# Shaping a nanobody against an Acinetobacter acetyltransferase

The target is a GNAT family N-acetyltransferase from Acinetobacter, possibly just one domain of it. The binding site consists of strands and loops, with a small contribution from a helix.

Target sequence: HKIIYRLIYTENGVVKGFLDGYLNPENNIAEIRAFYLLGEIQRKGVGRALFQKFYQCALNQGYAFIRLEVFNKNPSRFFYEKMGAKLTGEAELPEFGLGITELFYEWEL

Starting nanobody: QVQLQESGGGLVQAGGSLRLSCAASGSSLIIRAMGWYRQAPGKQREFVAISKRRRIRYAGSVKGRFTISRDNAKNTVYLQMNSLEPEDTAVYYCNVIIRWKGYWGQGTQVTVSA

This is the structural model for those sequences.
Amino acid sequence: HKIIYRLIYTENGVVKGFLDGYLNPENNIAEIRAFYLLGEIQRKGVGRALFQKFYQCALNQGYAFIRLEVFNKNPSRFFYEKMGAKLTGEAELPEFGLGITELFYEWEL
Amino acid sequence: QVQLQESGGGLVQAGGSLRLSCAASGSSLIIRAMGWYRQAPGKQREFVAISKRRRIRYAGSVKGRFTISRDNAKNTVYLQMNSLEPEDTAVYYCNVIIRWKGYWGQGTQVTVSA
Repeated sequence: HKIIYRLIYTENGVVKGFLDGYLNPENNIAEIRAFYLLGEIQRKGVGRALFQKFYQCALNQGYAFIRLEVFNKNPSRFFYEKMGAKLTGEAELPEFGLGITELFYEWEL
Repeated sequence: QVQLQESGGGLVQAGGSLRLSCAASGSSLIIRAMGWYRQAPGKQREFVAISKRRRIRYAGSVKGRFTISRDNAKNTVYLQMNSLEPEDTAVYYCNVIIRWKGYWGQGTQVTVSA
């Protein structure tokens, strides 16, 4: 029973980025499942704005943490760290190849 | 298996006080947060207070009247409710985050009469 909370950034009616958040009242941990920006807008502060809106939504509804999972080799992990996420866990994913792990990032609300 | 035991609810007149307790039990409890939420009839469950290792947060409607505290040796969270108003009438639920999962208590009724 997760609730999908999608934030979209557009320019002239064209979608340039989005954040898909899940709010699950049964678990009280918010999740970011997808966070995507086209390269042309990545330095305009759009990612920070999308994240901050989701952060405030989760905060106002009383969620304890925001959680995100990302492959260790995905360079987007550095953007999450810059936004203040903390690495809280790591799991091997042998079905995806040797040396591939899933990283767990969290923001404390 | 995680079990939550809530207590302390009841009937009280406006201006009165109640103290709620919620004790978590089970093996290997890595408790990351403990908090209180409430649901009045016909309303959605709403945030009241949460205590994490470094932070305590309150909903604006209860700030200054309610105090959350913890006894970490007993894995127990408390909610001291002072200056109660009829609008505080609700079922109060404990929520405990252990590792990556939240657990809800069964709820305890608080009724504040005028």

Numbering runs sequentially along each chain, without an antibody scheme. The site includes the target's P25 to I29, L59, G62 to F65, R67, F104, E106, E108 and L109. Every substitution is in the nanobody, and each mutant is built from and compared with the baseline, the best design so far. All structures and binding changes are computed predictions, unconfirmed by measurement.

## 1. R53P+W100R+K101D

Q: In CDR2, R53 has no steady contact. In CDR3, W100 rests on target T88 and E106, while K101 grazes target N27 and I29. How does R53P+W100R+K101D change predicted affinity?

A: It probably raises it, and this mutant becomes the baseline. R100 packs on target F104 and forms a salt bridge with E106. Its backbone hydrogen-bonds to target R67, despite their like charges. D101 hydrogen-bonds to target N27, P53 has no steady partner, and binder K52 gains a salt bridge with target E108. Better polar pairing may explain the gain, though no substitution is isolated.

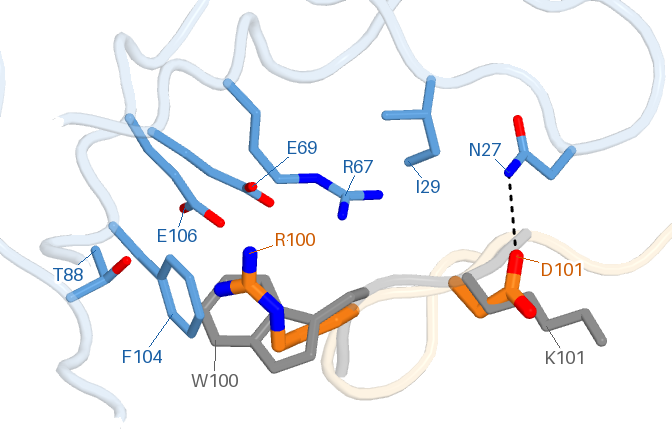
W100R+K101D near target N27, R67, F104 and E106, with old side chains gray, new ones orange and target residues blue. In every panel, a dashed line is a polar contact in that particular model; the text goes by what most predictions agree on, which may be fewer bonds.

## 2. I97N+D101E+G102Y

Q: In CDR3, I97 lies against target I29 and F65, while D101 and the backbone of G102 hydrogen-bond to target N27. Is I97N+D101E+G102Y predicted to benefit engagement?

A: No, it looks highly detrimental, and no reliable complex emerges. Asparagine may suit the hydrophobic patch poorly, and tyrosine may crowd the target's loop.

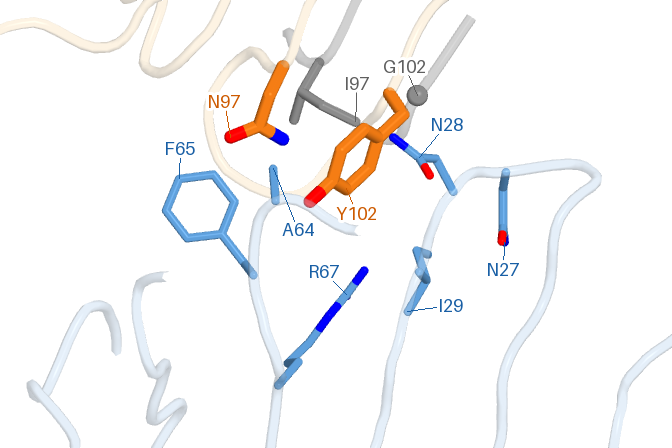
I97N+G102Y near target N27, I29 and F65.

## 3. A33I+G102Q

Q: A33 in CDR1 only brushes target A64, and G102 bonds backbone to backbone with target N27. Is the expected effect of A33I+G102Q on affinity enhancing, neutral or detrimental?

A: Strongly detrimental, with no dependable binding mode. Both substitutions enlarge very small residues, so either could run out of room.

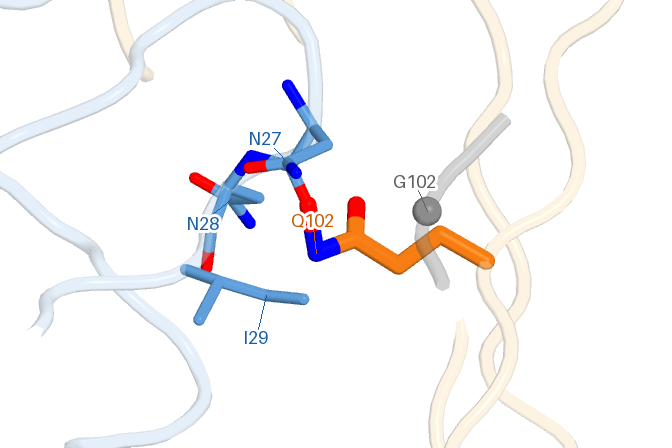
G102Q beside target N27, N28 and I29.

## 4. D101T+G102F

Q: D101 and G102 both hydrogen-bond to target N27. In predicted binding, is D101T+G102F an improvement or a regression?

A: A large regression, and the nanobody cannot be placed with confidence. Glycine allows backbone angles that other residues resist, which CDR3 may need here, though D101T could also contribute.

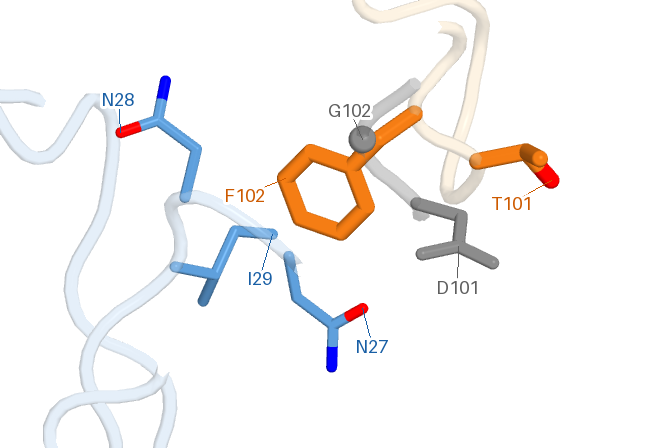
D101T+G102F beside target N27, N28 and I29.

## 5. I50M+K52Y

Q: In CDR2, I50 packs on target A64. K52 forms a salt bridge with target E108 and hydrogen-bonds to the backbone of target A64 and L109. How does I50M+K52Y change modelled affinity?

A: It probably raises it, making this the new baseline. Y52 keeps those backbone bonds and lays its ring against target A64, F65, E108 and L109, while M50 only skims target N28 and A64. Binder A33 gains packing on target F65, and I97 on A64, although F47, R55 and R57 lose some contacts. The broader packing plausibly outweighs the lost salt bridge, but the pair shares the credit.

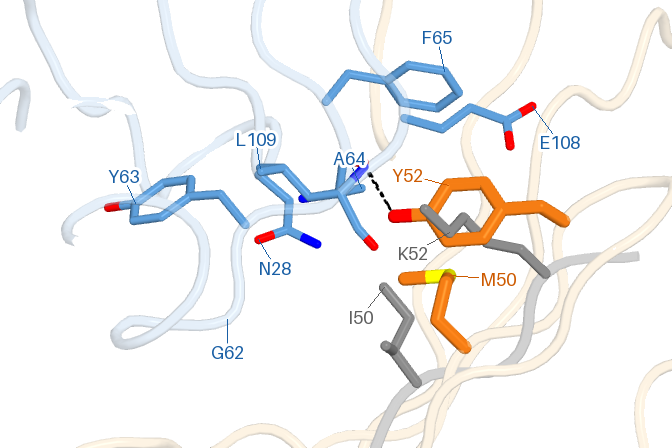
I50M+K52Y among target N28, A64, F65, E108 and L109.

## 6. I30D+A33S

Q: In CDR1, I30 has no lasting contact and A33 sits against target F65. Can I30D+A33S be expected to benefit engagement?

A: Yes, it is predicted to be beneficial and becomes the baseline. S33 still meets target F65, and D30 has no steady partner. Elsewhere, binder M50 settles on target A64 and the backbone of binder R99 bonds to target R67, while binder R32 nears that same positive charge. These contacts do not clearly explain the gain.

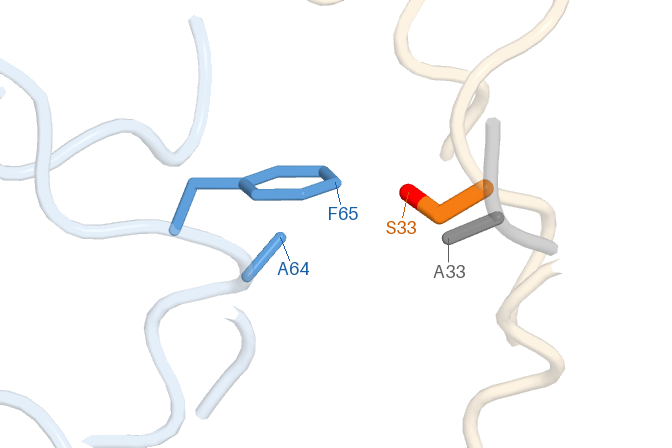
A33S beside target A64 and F65.

## 7. Y52H+D101R

Q: Y52 packs around target F65 and bonds to the backbone of target A64 and L109. D101 now only grazes target N27, I29 and R67. How should the predicted effect of Y52H+D101R on affinity be classified?

A: Strongly detrimental. H52 keeps the packing but loses the hydrogen bonds, probably because it is too short to reach. R101 makes only glancing contact. Binder R55 loses a salt bridge with target E108 and M50 leaves target A64, although G102 regains its bond to target N27.

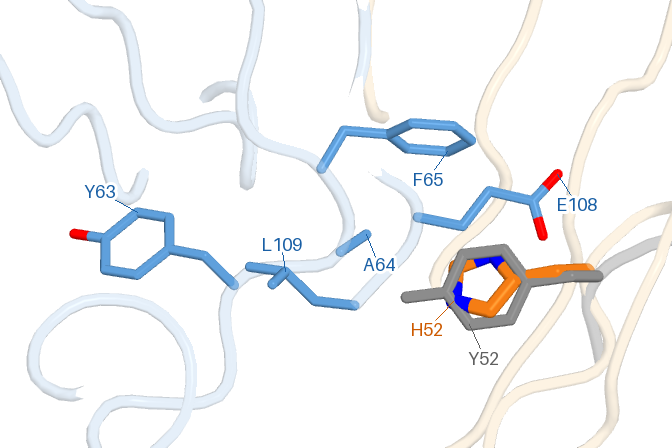
Y52H among target A64, F65, E108 and L109.

## 8. R99T+R100H

Q: In CDR3, the backbone of R99 bonds to target R67, and R100 leans on target F104. In modelled binding, is R99T+R100H an improvement or a regression?

A: Neither; it performs on par, and the baseline stays. H100 still packs on target F104, T99 has no steady contact, and binder M50 slips off target A64. Neither arginine appears essential.

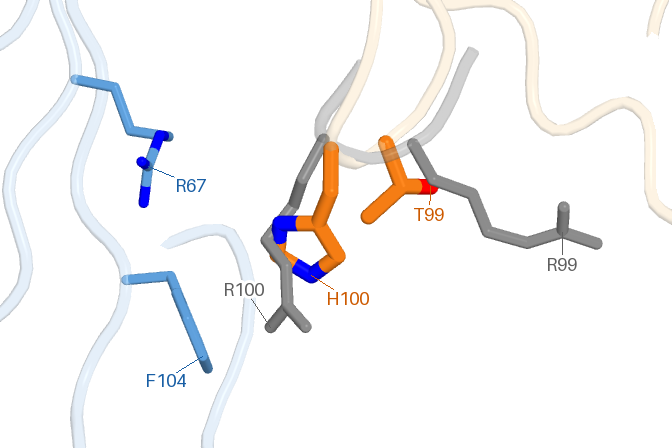
R99T+R100H near target R67 and F104.

## 9. N95T+D101N

Q: N95 in CDR3 packs against target N28 and hydrogen-bonds to it, while D101 touches the target only lightly. How does N95T+D101N change predicted affinity?

A: It probably lowers it sharply, leaving no trustworthy complex. Shorter, branched threonine may be unable to reproduce the amide's pairing with target N28, but an effect of D101N cannot be excluded.

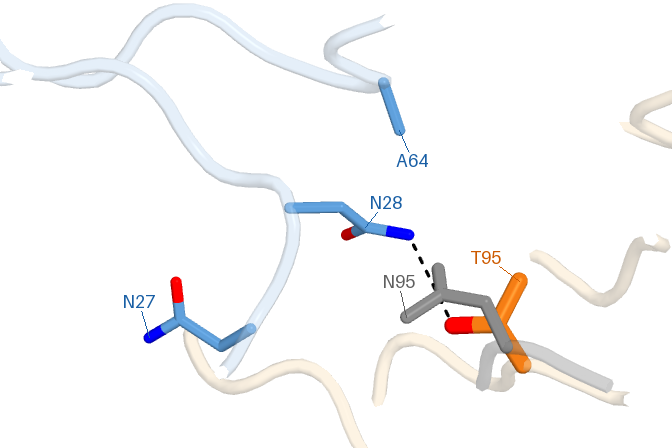
N95T near target N27, N28 and A64.

## 10. R32Y+I97F

Q: R32 in CDR1 packs on target F65 and forms a salt bridge with target E106, close to R67. I97 covers target I29, A64 and F65. Is R32Y+I97F predicted to help engagement?

A: No, it looks very detrimental, and the nanobody shifts. Y32 meets target F65 and E108 but has no salt bridge, while F97 adds contact with target N28. Binder S33 loses its packing on target F65, and M50 and Y52 lose theirs on A64. The new rings may push their neighbours away from the surface.

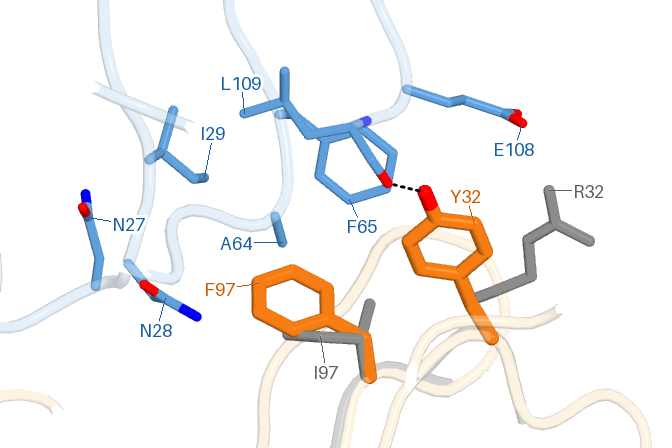
R32Y+I97F near target N28, I29, A64, F65 and E108, with the old binder laid onto the new pose.

## 11. R99E+D101E

Q: R99 reaches target R67 through its backbone, and D101 skims target N27, I29 and R67. Is R99E+D101E expected to be enhancing, neutral or detrimental for affinity?

A: Severely detrimental, with no convincing placement. Mutant 8 tolerates losing R99, so the added negative charge or the longer side chain at 101 may be responsible. The contacts do not settle it.

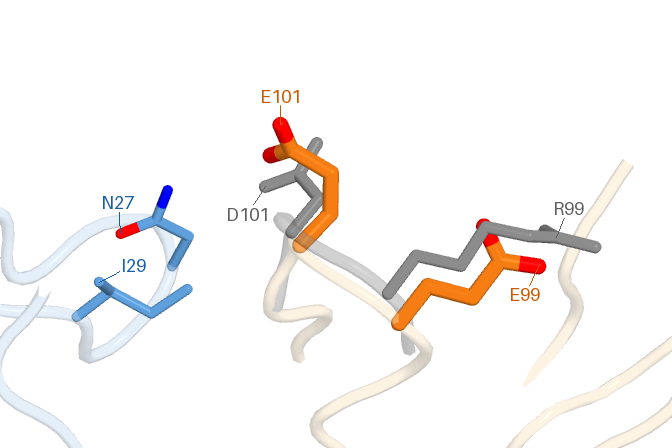
R99E+D101E with target N27 and I29.

## 12. S33V+R100V+G102Q

Q: S33 packs on target F65 and R100 on target F104, while G102 lies lightly against target E26, N27 and I29. Does S33V+R100V+G102Q improve predicted binding or set it back?

A: It is a major setback, with no reliable binding mode. As in mutant 3, a branched residue at 33 accompanies glutamine at 102, so crowding at either is plausible. V100 may also fit poorly.

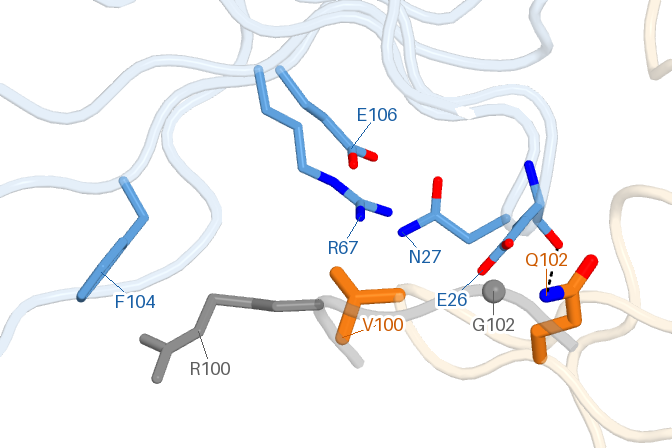
R100V+G102Q near target E26, N27, R67, F104 and E106.

## 13. Y52L+G102D

Q: Y52 both packs against and hydrogen-bonds to target A64 and L109, while G102 brushes the loop around target N27. What does Y52L+G102D do to predicted affinity?

A: It probably lowers it greatly. L52 keeps some packing but loses the hydrogen bonds and contact with target L109. D102 packs on target N27 and N28 and bonds to the backbone of N28. Other contacts rearrange, with binder R55 losing its salt bridge to target E108. The new contacts apparently fail to make up for the losses.

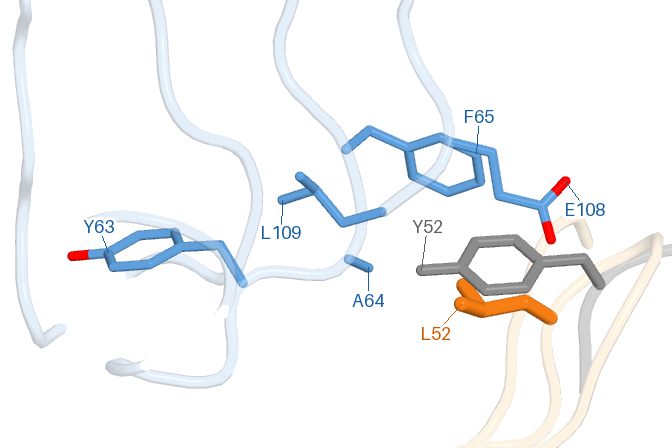
Y52L among target A64, F65, E108 and L109.

## 14. Y52F+R99W

Q: Y52 bonds to the backbone of target A64 and L109, and R99 uses its own backbone to bond to target R67. Is Y52F+R99W expected to benefit engagement?

A: No, it is predicted to be detrimental, though less so than mutants 7 and 13. F52 packs on target F65, E108 and L109, but the hydrogen bonds disappear, and both it and binder M50 leave target A64. W99 keeps its backbone bond and adds packing on target F104. The missing hydroxyl is the likeliest cause.

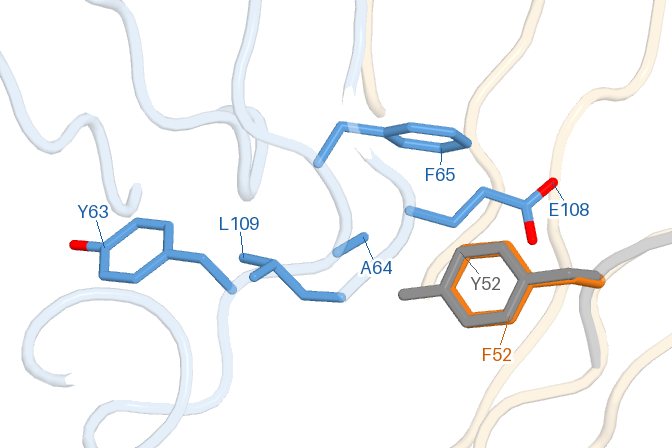
Y52F among target A64, F65, E108 and L109.

## 15. S33A+R55K

Q: S33 rests on target F65. R55 in CDR2 forms a salt bridge with target E108 and bonds to the backbone of target L109. Is the modelled effect of S33A+R55K on affinity enhancing, neutral or detrimental?

A: Neutral, so the baseline is kept. A33 packs as serine does, and K55 bonds to the backbone of target E108 and L109. A long, positive hydrogen-bond donor seems sufficient at 55, even without the salt bridge.

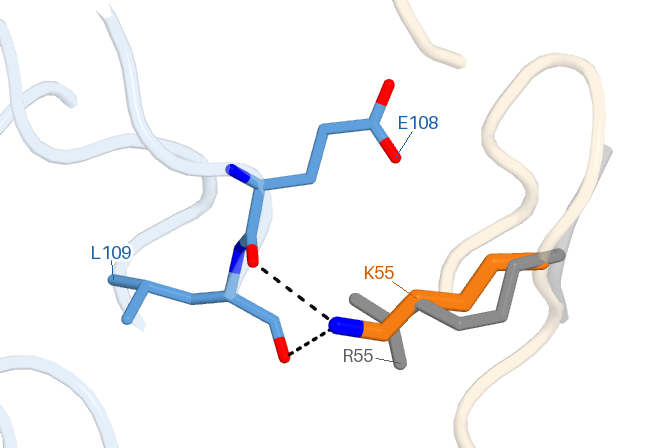
R55K beside target E108 and L109.

## 16. P53A+R55L

Q: P53 just grazes target E108, while R55 makes polar contacts with target E108 and L109. In predicted binding, is P53A+R55L an improvement or a regression?

A: A steep regression, with no credible complex. Unlike lysine, leucine offers neither charge nor side-chain hydrogen bonds to this acidic end of the target. Losing proline may also loosen CDR2.

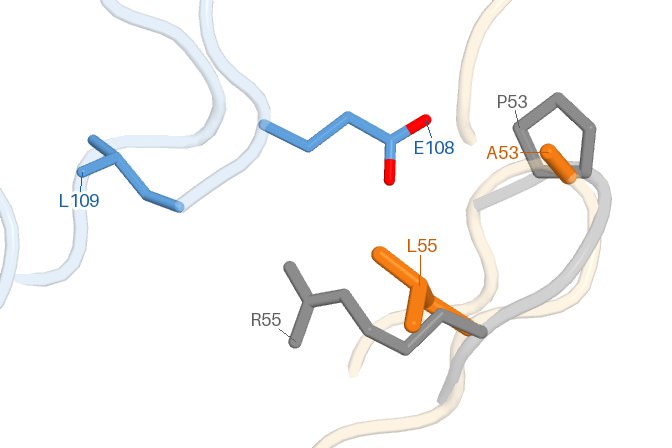
P53A+R55L near target E108 and L109, with the mutant laid onto the baseline's pose.

## 17. R32W+R57L+R100L

Q: R32 pairs with target E106, and R100 packs on target F104. R57 in CDR2 lies along target L59 and L109 and bonds to the backbone of L109. How does R32W+R57L+R100L change expected affinity?

A: It probably lowers it drastically, and no dependable pose is found. These hydrophobic side chains can supply neither the salt bridge nor the bond to target L109, and they strip positive charge from a binder facing glutamates. Their separate effects are unknown.

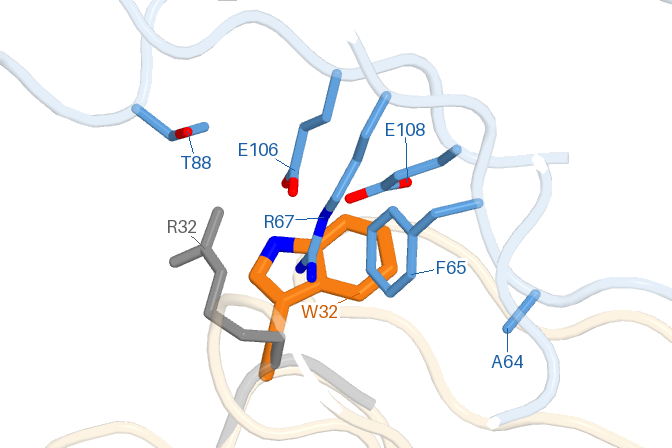
R32W near target F65, R67, E106 and E108, with the mutant laid onto the baseline's pose.

## What the target wants

The best design is mutant 6, carrying I30D+A33S+I50M+K52Y+R53P+W100R+K101D. It has a confidently modelled interface and is predicted to bind far better than the starting nanobody.

Final nanobody: QVQLQESGGGLVQAGGSLRLSCAASGSSLDIRSMGWYRQAPGKQREFVAMSYPRRIRYAGSVKGRFTISRDNAKNTVYLQMNSLEPEDTAVYYCNVIIRRDGYWGQGTQVTVSA

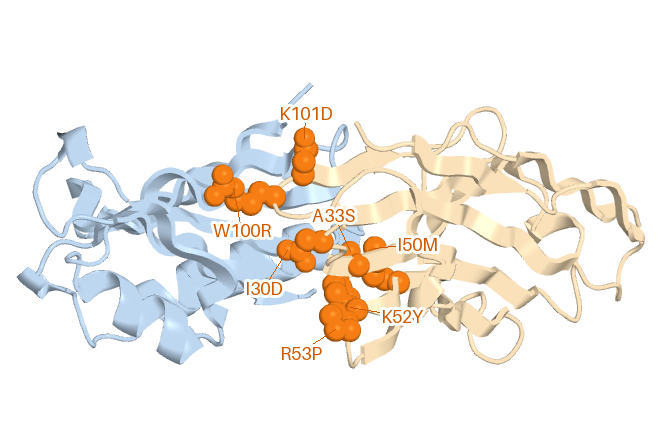
The final complex, with the target pale blue, the binder pale orange and side chains that differ from the start as orange spheres.

Since substitutions always come in groups, preferences at single positions are inferences. Around target A64 and F65, the predictions favor tyrosine at binder position 52, which combines ring packing with backbone hydrogen bonds. They also favor alanine or serine at 33 and isoleucine at 97.

Toward target E106, E108 and L109, they favor positive side chains: arginine at 32 and 57, and arginine or lysine at 55. The target's P25 to N28 loop is met by binder N95 and framework Y37 and W104, with glycine preferred at 102. Y37 and F47 also cover target G62, although these framework residues are never varied. Positions 99 and 100 tolerate threonine and histidine.

The predictions argue against enlarging 33 or 102, giving 52 a side chain that cannot reach and bond to the target's backbone, and putting hydrophobic residues at 32, 55 or 57. Replacing N95, I97 or D101 also calls for caution, since every mutant that does so is predicted to bind far worse.